A binder at this site faced a mixed chemical problem: a largely helical surface where leucines, which favor being covered, lay among acidic and basic side chains, which need water or a polar partner. The target was a VapC family toxin of a type II toxin-antitoxin system from Acidimicrobiia, and the binder was a 116-residue nanobody. All structures and binding outcomes here were computed, not measured.

Target sequence: MNVLLDTNVLLRLVSDSDTINDSFKRDVEAGLDSGDVAVSAVTFMETTRLHHHRRIDLGCHPATWRRERLRSGLREIPIDGNLAVESVLLMNSGFHRDPADQLIVATAMRTGMDLATFDSAIHDWASRTHLIALRDPTR

Starting nanobody: EVQLVESGGGLVQAGGSLGLSCSASGLTVGSSRNGWYRQAPGKQREFVARITRGGSTEYADTVKGRFTISRDNAKNTVYLQMNSLKPEDTAVYYCSSIKGLQRTYWGQGTLVTVSS

Predicted complex (target, then binder):
Amino acid sequence: MNVLLDTNVLLRLVSDSDTINDSFKRDVEAGLDSGDVAVSAVTFMETTRLHHHRRIDLGCHPATWRRERLRSGLREIPIDGNLAVESVLLMNSGFHRDPADQLIVATAMRTGMDLATFDSAIHDWASRTHLIALRDPTR
Amino acid sequence: EVQLVESGGGLVQAGGSLGLSCSASGLTVGSSRNGWYRQAPGKQREFVARITRGGSTEYADTVKGRFTISRDNAKNTVYLQMNSLKPEDTAVYYCSSIKGLQRTYWGQGTLVTVSS
Repeated sequence: MNVLLDTNVLLRLVSDSDTINDSFKRDVEAGLDSGDVAVSAVTFMETTRLHHHRRIDLGCHPATWRRERLRSGLREIPIDGNLAVESVLLMNSGFHRDPADQLIVATAMRTGMDLATFDSAIHDWASRTHLIALRDPTR
Repeated sequence: EVQLVESGGGLVQAGGSLGLSCSASGLTVGSSRNGWYRQAPGKQREFVARITRGGSTEYADTVKGRFTISRDNAKNTVYLQMNSLKPEDTAVYYCSSIKGLQRTYWGQGTLVTVSS
């Protein structure tokens, strides 16, 4: 397994949501030891923003929350200037989503990782363009 | 219910050795990321040792070469062997276990006192 989690999938794995298939949960657990499970750094911006605006409760300081996820074996992919440019240029292939989605998808393209997401618009775009591979968290 | 129970703490002379055990119930240590942390009086809890699901180990610089973390999956138990103990190692030692990306589970701790 070599998977990039979007922010929603990460949050559901943290809460052990039953919307995620048990086989997927086991695959993630195995991949955490080998560095095969990652998030974009933008995901921690998103979770911190949600916590700050009281849309979610991380249960601790956001910096501590991030540190604990990395201690679990989760890999963080940094955002650099080239990735920032590439993320906006996804619009040339019809990807007109918010900046966080653009950065996550661009990260999947650069790394060759499968993107784990529930987002139907990302699924539809990936099916048309074949620019990224997806991993379905329900299977 | 997940429970982690530490044992083996006590008083030991500097230069001595002590073995700690952490028995787990409600989770499987072999499918978890397990660790030892310690907290000295008036200080924050600090990392000591960690063992991954695949058996790779990591140590804090202050204990490297003196402490060994290990695991017995059949007994569902995590160990910390502490050798060449120093007074600075005096602390309450906590066992930890993390399954996947979920929360960390902690034991109640066992006191280790190293006399000079």

Numbering ran sequentially along each chain, without an antibody scheme. In the starting model, binder Arg33 in CDR1 formed a salt bridge with target Asp33, whose other partners were backbone atoms of CDR2. In CDR3, Leu101 lay among target Leu10, Leu13, Leu32 and Leu74. Each step was made on the best design so far, called the parent.

Step 1 flagged p.Arg33Tyr/p.Gly54Ile/p.Lys99Gly/p.Gly100Ile as probably looser than the parent in predicted binding. Binder Arg33 had paired with target Asp33, Gly54 in CDR2 had hydrogen-bonded to it, and Lys99 and Gly100 in CDR3 had lain by target Glu29. The variant had no reliable pose. Lost charge or added bulk may have hurt, but no single swap could be blamed.

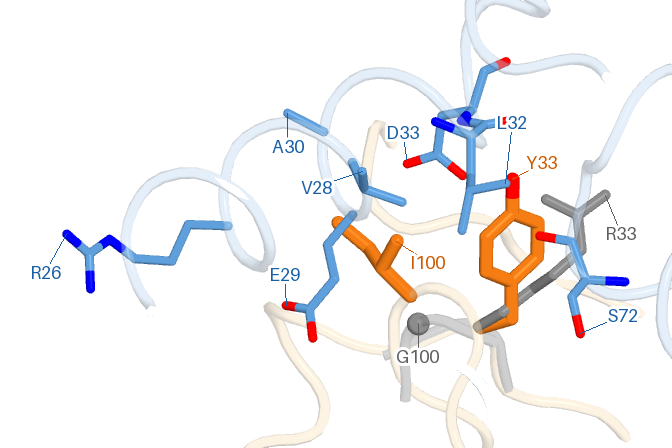
Swaps p.Arg33Tyr/p.Gly100Ile overlaid on the parent's pose, with old side chains gray, new ones orange, and target residues including Glu29, Leu32, Asp33 and Ser72 blue. These views use one predicted model apiece and draw its polar contacts as dashes; the text follows the consensus of the predictions, so the two can differ.

With p.Gly30Ser/p.Arg33Lys/p.Gln102Leu/p.Thr104Gln in step 2, the modelled association seemed to deteriorate. In CDR1, Gly30 had made no lasting contact, and position 33 kept its charge. In CDR3, Gln102 had rested on target Asp16 and Thr104 had grazed target Glu68. The variant could not be placed with confidence, leaving the cause unresolved.

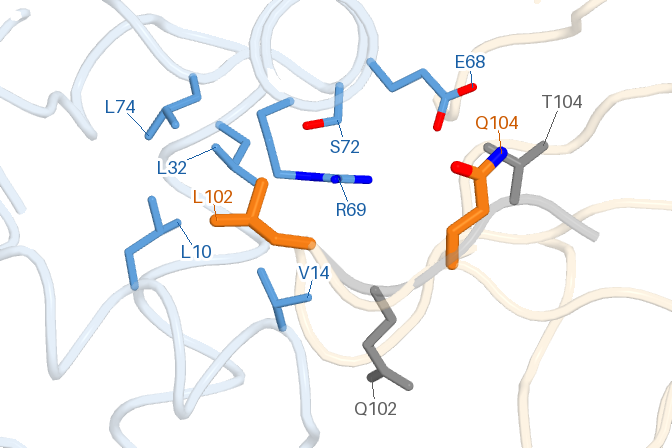
Swaps p.Gln102Leu/p.Thr104Gln, with target residues including Val14, Glu68 and Arg69.

Once p.Thr104Ile was made in step 3, the predicted interaction was undermined. This CDR3 threonine had only brushed target Glu68. Isoleucine kept the branching and removed the hydroxyl, but without a dependable pose the contacts offered no explanation.

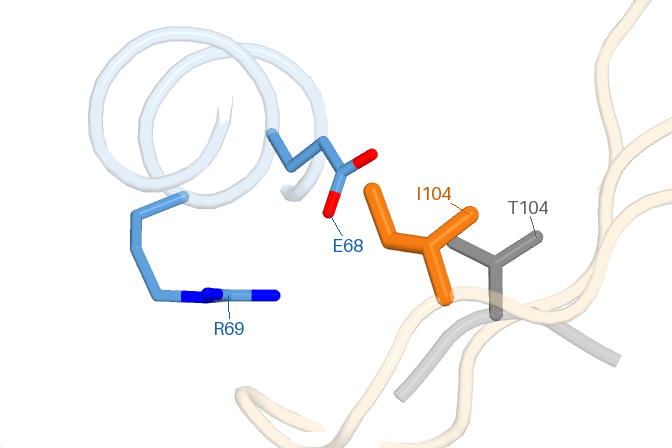
Swap p.Thr104Ile beside target Glu68 and Arg69.

The annotation for step 4, p.Ser31Thr, read: probably a neutral change in computed binding. Either residue at this CDR1 position just skimmed target Glu29. Binder Arg33 lost its hydrogen bond to the backbone of target Arg71, and binder Lys99 came off target Glu29, suggesting that neither contact was essential. The starting design remained the parent.

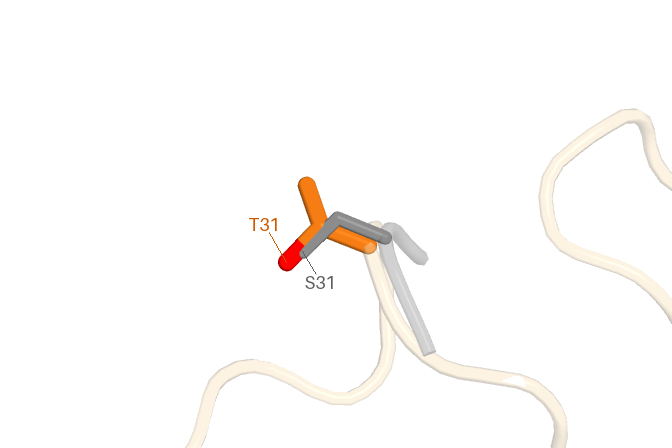
Swap p.Ser31Thr, with no target residue near enough to draw.

Next to the parent, the p.Arg33Asn variant of step 5 was predicted to bind worse. The arginine had reached target Asp33, Ser72 and the Arg71 backbone, whereas the variant found no convincing pose. Asparagine is short and neutral, so loss of the salt bridge was a likely cause.

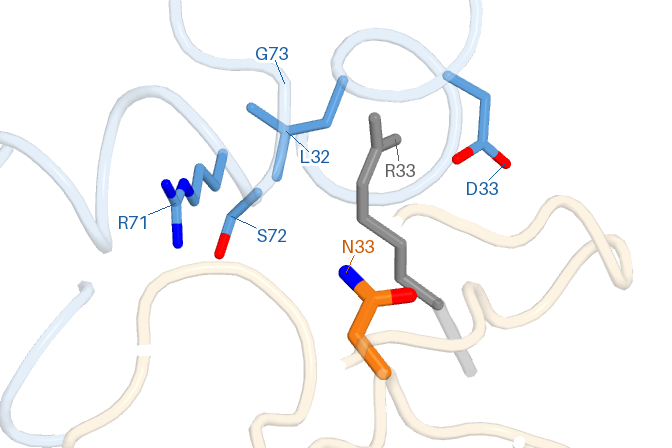
Swap p.Arg33Asn, with target residues including Asp33, Arg71 and Ser72.

In step 6, p.Ser31Thr/p.Ile98Val/p.Arg103Pro/p.Thr104Ile, when placed in the parent, favorably shifted predicted binding. Binder Thr31 made no stable contact, and in CDR3 Val98 grazed target Ser72 as isoleucine had. Binder Pro103 lightly met target Val14 and Arg69, where arginine had held no steady partner, and Ile104 settled against target Glu68. Hydrogen bonds appeared between the binder's Gly100 backbone and target Glu29, and between framework Trp106 and target Glu68, while the binder's Arg53 backbone lost its bond to target Asp33.

Proline restricts the backbone and may have shaped the loop to suit Ile104, which had been unfavorable alone, but the credit belonged to the set. All four swaps were carried forward.

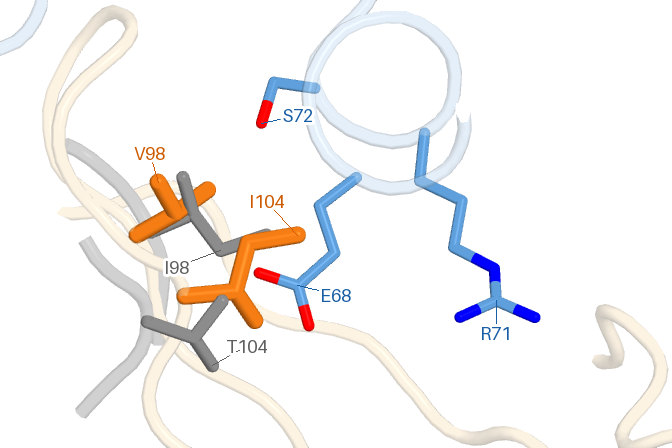
Swaps p.Ile98Val/p.Thr104Ile with target Glu68, Arg71 and Ser72.

Step 7 flagged p.Arg33Lys as probably far tighter than the parent in the model. Like the arginine in this parent, the CDR1 lysine formed a salt bridge with target Asp33 and hydrogen-bonded to the backbone of target Ser72. Packing against that serine was lost, as was the bond from binder Gly100 to target Glu29, so the contacts did not explain the large gain. The smaller charged group may have fitted better. Lysine had been in the unfavorable set of step 2, but with other swaps and a different CDR3. This variant became the parent.

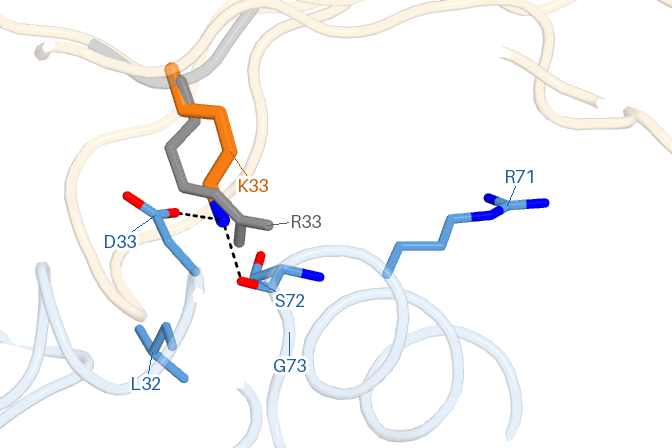
Swap p.Arg33Lys, with target residues including Asp33, Arg71 and Ser72.

With p.Leu101Phe in step 8, the computed association seemed to deteriorate sharply. The CDR3 leucine had nestled among target Leu13, Leu32 and Leu74, with its backbone hydrogen-bonded to target Arg69. No trustworthy pose remained. Phenylalanine is also hydrophobic, but its rigid ring was probably too large for the space.

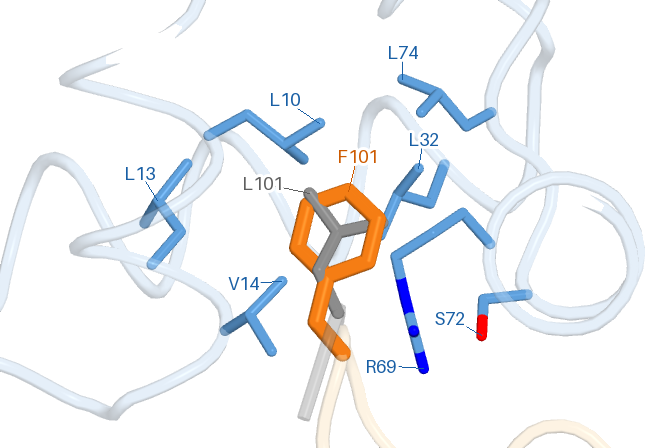
Swap p.Leu101Phe, with target residues including Leu13, Leu32, Arg69 and Leu74.

Once p.Gly100Phe was made in step 9, the modelled interaction was severely undermined. This CDR3 glycine had made only glancing contact with target Glu29, Leu32 and Ser72, yet the variant could not be reliably placed. Glycine may have supplied the clearance or backbone angles needed to seat the neighboring Leu101.

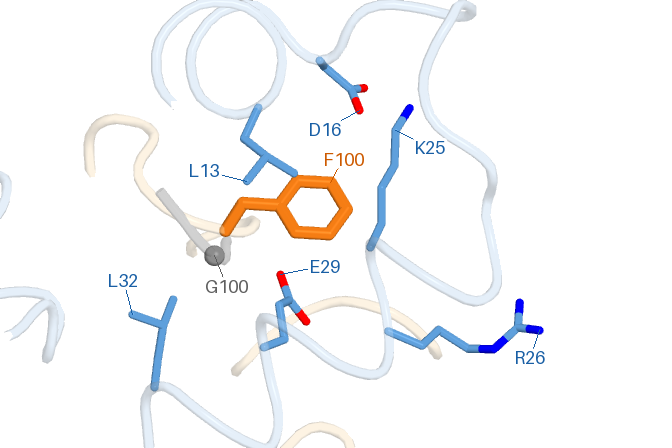
Swap p.Gly100Phe, with target residues including Leu13, Glu29 and Leu32.

Next to the parent, the p.Gln102Tyr variant of step 10 was expected to bind far worse. The CDR3 glutamine had lain against target Asp16, and the tyrosine's contacts could not be established. A flexible amide plausibly suited this acidic loop residue better than a bulky ring did.

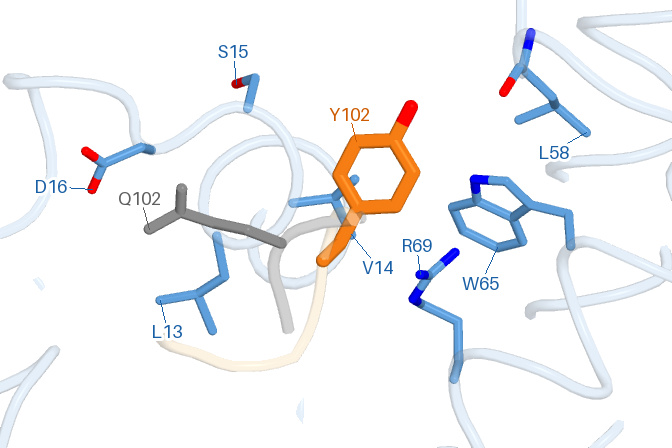
Swap p.Gln102Tyr overlaid on the parent's pose, with target residues including Val14, Asp16, Trp65 and Arg69.

In step 11, p.Leu101Ile shifted predicted binding very unfavorably from the parent. The leucine's fit among target Leu13, Leu32 and Leu74 gave way to an uncertain pose. Isoleucine has the same size but branches closer to the backbone. Taken with the phenylalanine result, this suggested that the patch selected for shape as well as hydrophobicity.

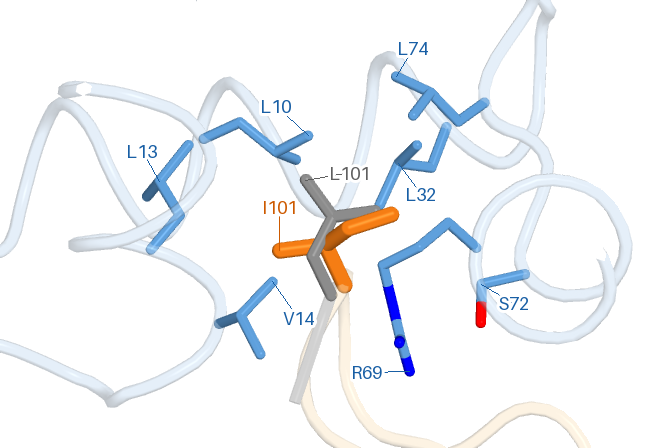
Swap p.Leu101Ile, with target residues including Leu10, Leu13, Leu32 and Leu74.

The annotation for step 12, p.Pro103Met, read: probably a far worse binder, by prediction. The CDR3 proline had brushed target Val14 and Arg69, and methionine kept only the touch on Arg69. So small a change in contact hardly accounted for the loss, which pointed instead to a role for proline in holding the loop's shape.

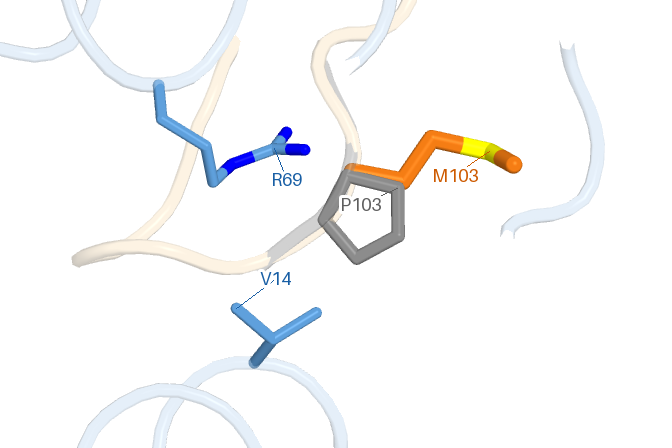
Swap p.Pro103Met beside target Val14 and Arg69.

Step 13 flagged p.Gly100Pro as probably much looser than the parent in computed binding. Glycine had skirted target Glu29, Leu32 and Ser72, while proline yielded no credible pose. Proline removes the backbone NH and narrows the available angles, a restraint that apparently suited binder position 103 but not this part of CDR3.

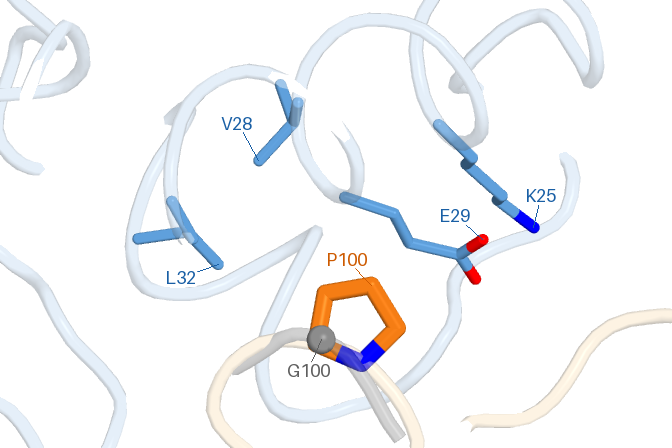
Swap p.Gly100Pro with target Lys25, Val28, Glu29 and Leu32.

With p.Glu58Lys in step 14, the predicted association seemed to improve. Neither residue at this CDR2 position touched the target consistently, so direct contacts gave no reason. The charge reversal may have eased the approach to acidic target residues such as Glu29 and Asp33. The swap was kept in the new parent.

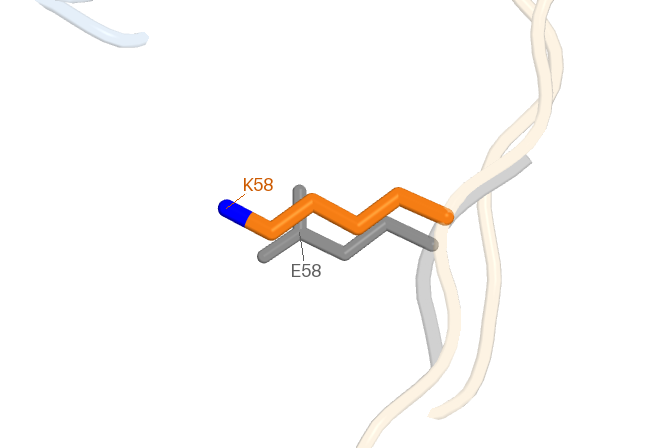
Swap p.Glu58Lys, with no target residue within drawing range.

Once p.Ser32Tyr was made in step 15, the computed interaction was badly undermined. The CDR1 serine had had no regular target partner, and the variant's placement was uncertain, so contacts left the loss unexplained. A large ring might have disturbed the loop that presented binder Lys33.

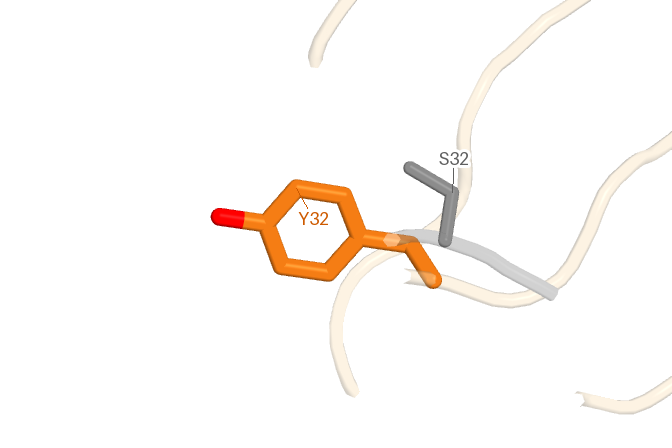
Swap p.Ser32Tyr, with no target residue close enough to show.

The annotation for step 16, p.Gly100Asp, read: probably a much worse binder in the model. Glycine's light contacts with target Glu29, Leu32 and Ser72 again gave way to an unreliable pose. Repulsion from Glu29 could have contributed, but aromatic, cyclic and acidic replacements had all fared poorly, making a need for glycine's small size or flexibility the simpler inference.

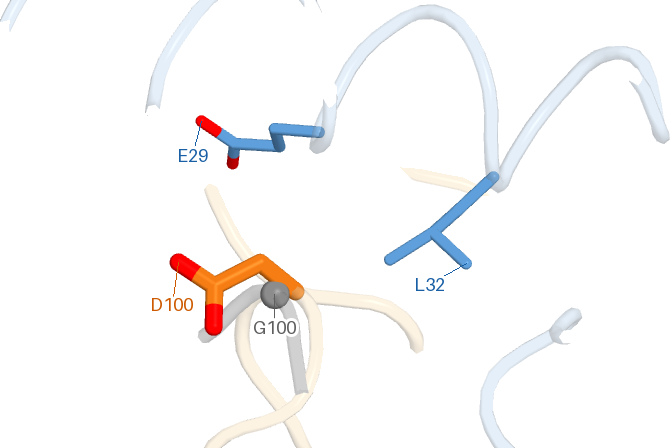
Swap p.Gly100Asp beside target Glu29 and Leu32.

The best design overall came from step 14. It carried p.Ser31Thr/p.Arg33Lys/p.Glu58Lys/p.Ile98Val/p.Arg103Pro/p.Thr104Ile, had a confidently modelled interface, and was predicted to bind far better than the start.

Final nanobody: EVQLVESGGGLVQAGGSLGLSCSASGLTVGTSKNGWYRQAPGKQREFVARITRGGSTKYADTVKGRFTISRDNAKNTVYLQMNSLKPEDTAVYYCSSVKGLQPIYWGQGTLVTVSS

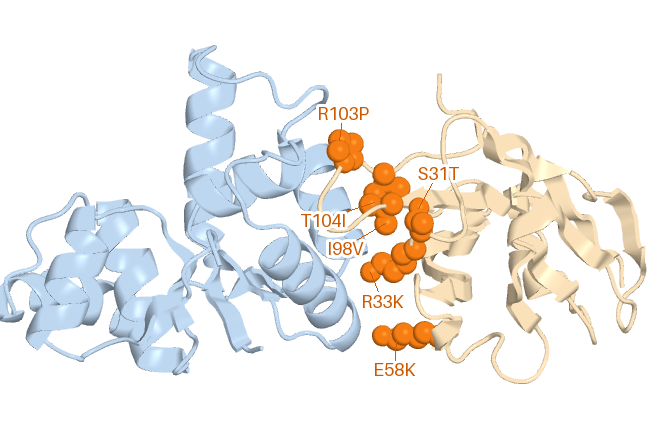
The whole final complex, with the target pale blue, the binder pale orange, and side chains that differ from the start as orange spheres.

For this target, the predictions favored a binder with Leu101 seated among target Leu13, Leu32 and Leu74, and a positive side chain at position 33 paired with target Asp33, preferably lysine alongside the final CDR3. Around the binder's leucine they favored glycine at 100, glutamine at 102 against target Asp16, and proline at 103. Away from direct contact, lysine was preferred to glutamate at 58.

Binder Ile104 and Trp106 met target Glu68, with the tryptophan also resting on target Arg71, although Ile104 was favored only together with its companion swaps. Binder Thr52 lay against target Asp33, and Arg53 formed a salt bridge with target Glu29 despite the nearby like charge of target Arg26; neither of these CDR2 positions was varied. The predictions argued against a short neutral residue at binder position 33, aromatic rings at 32, 101 or 102, branching near the backbone at 101, and giving up either Gly100 or Pro103.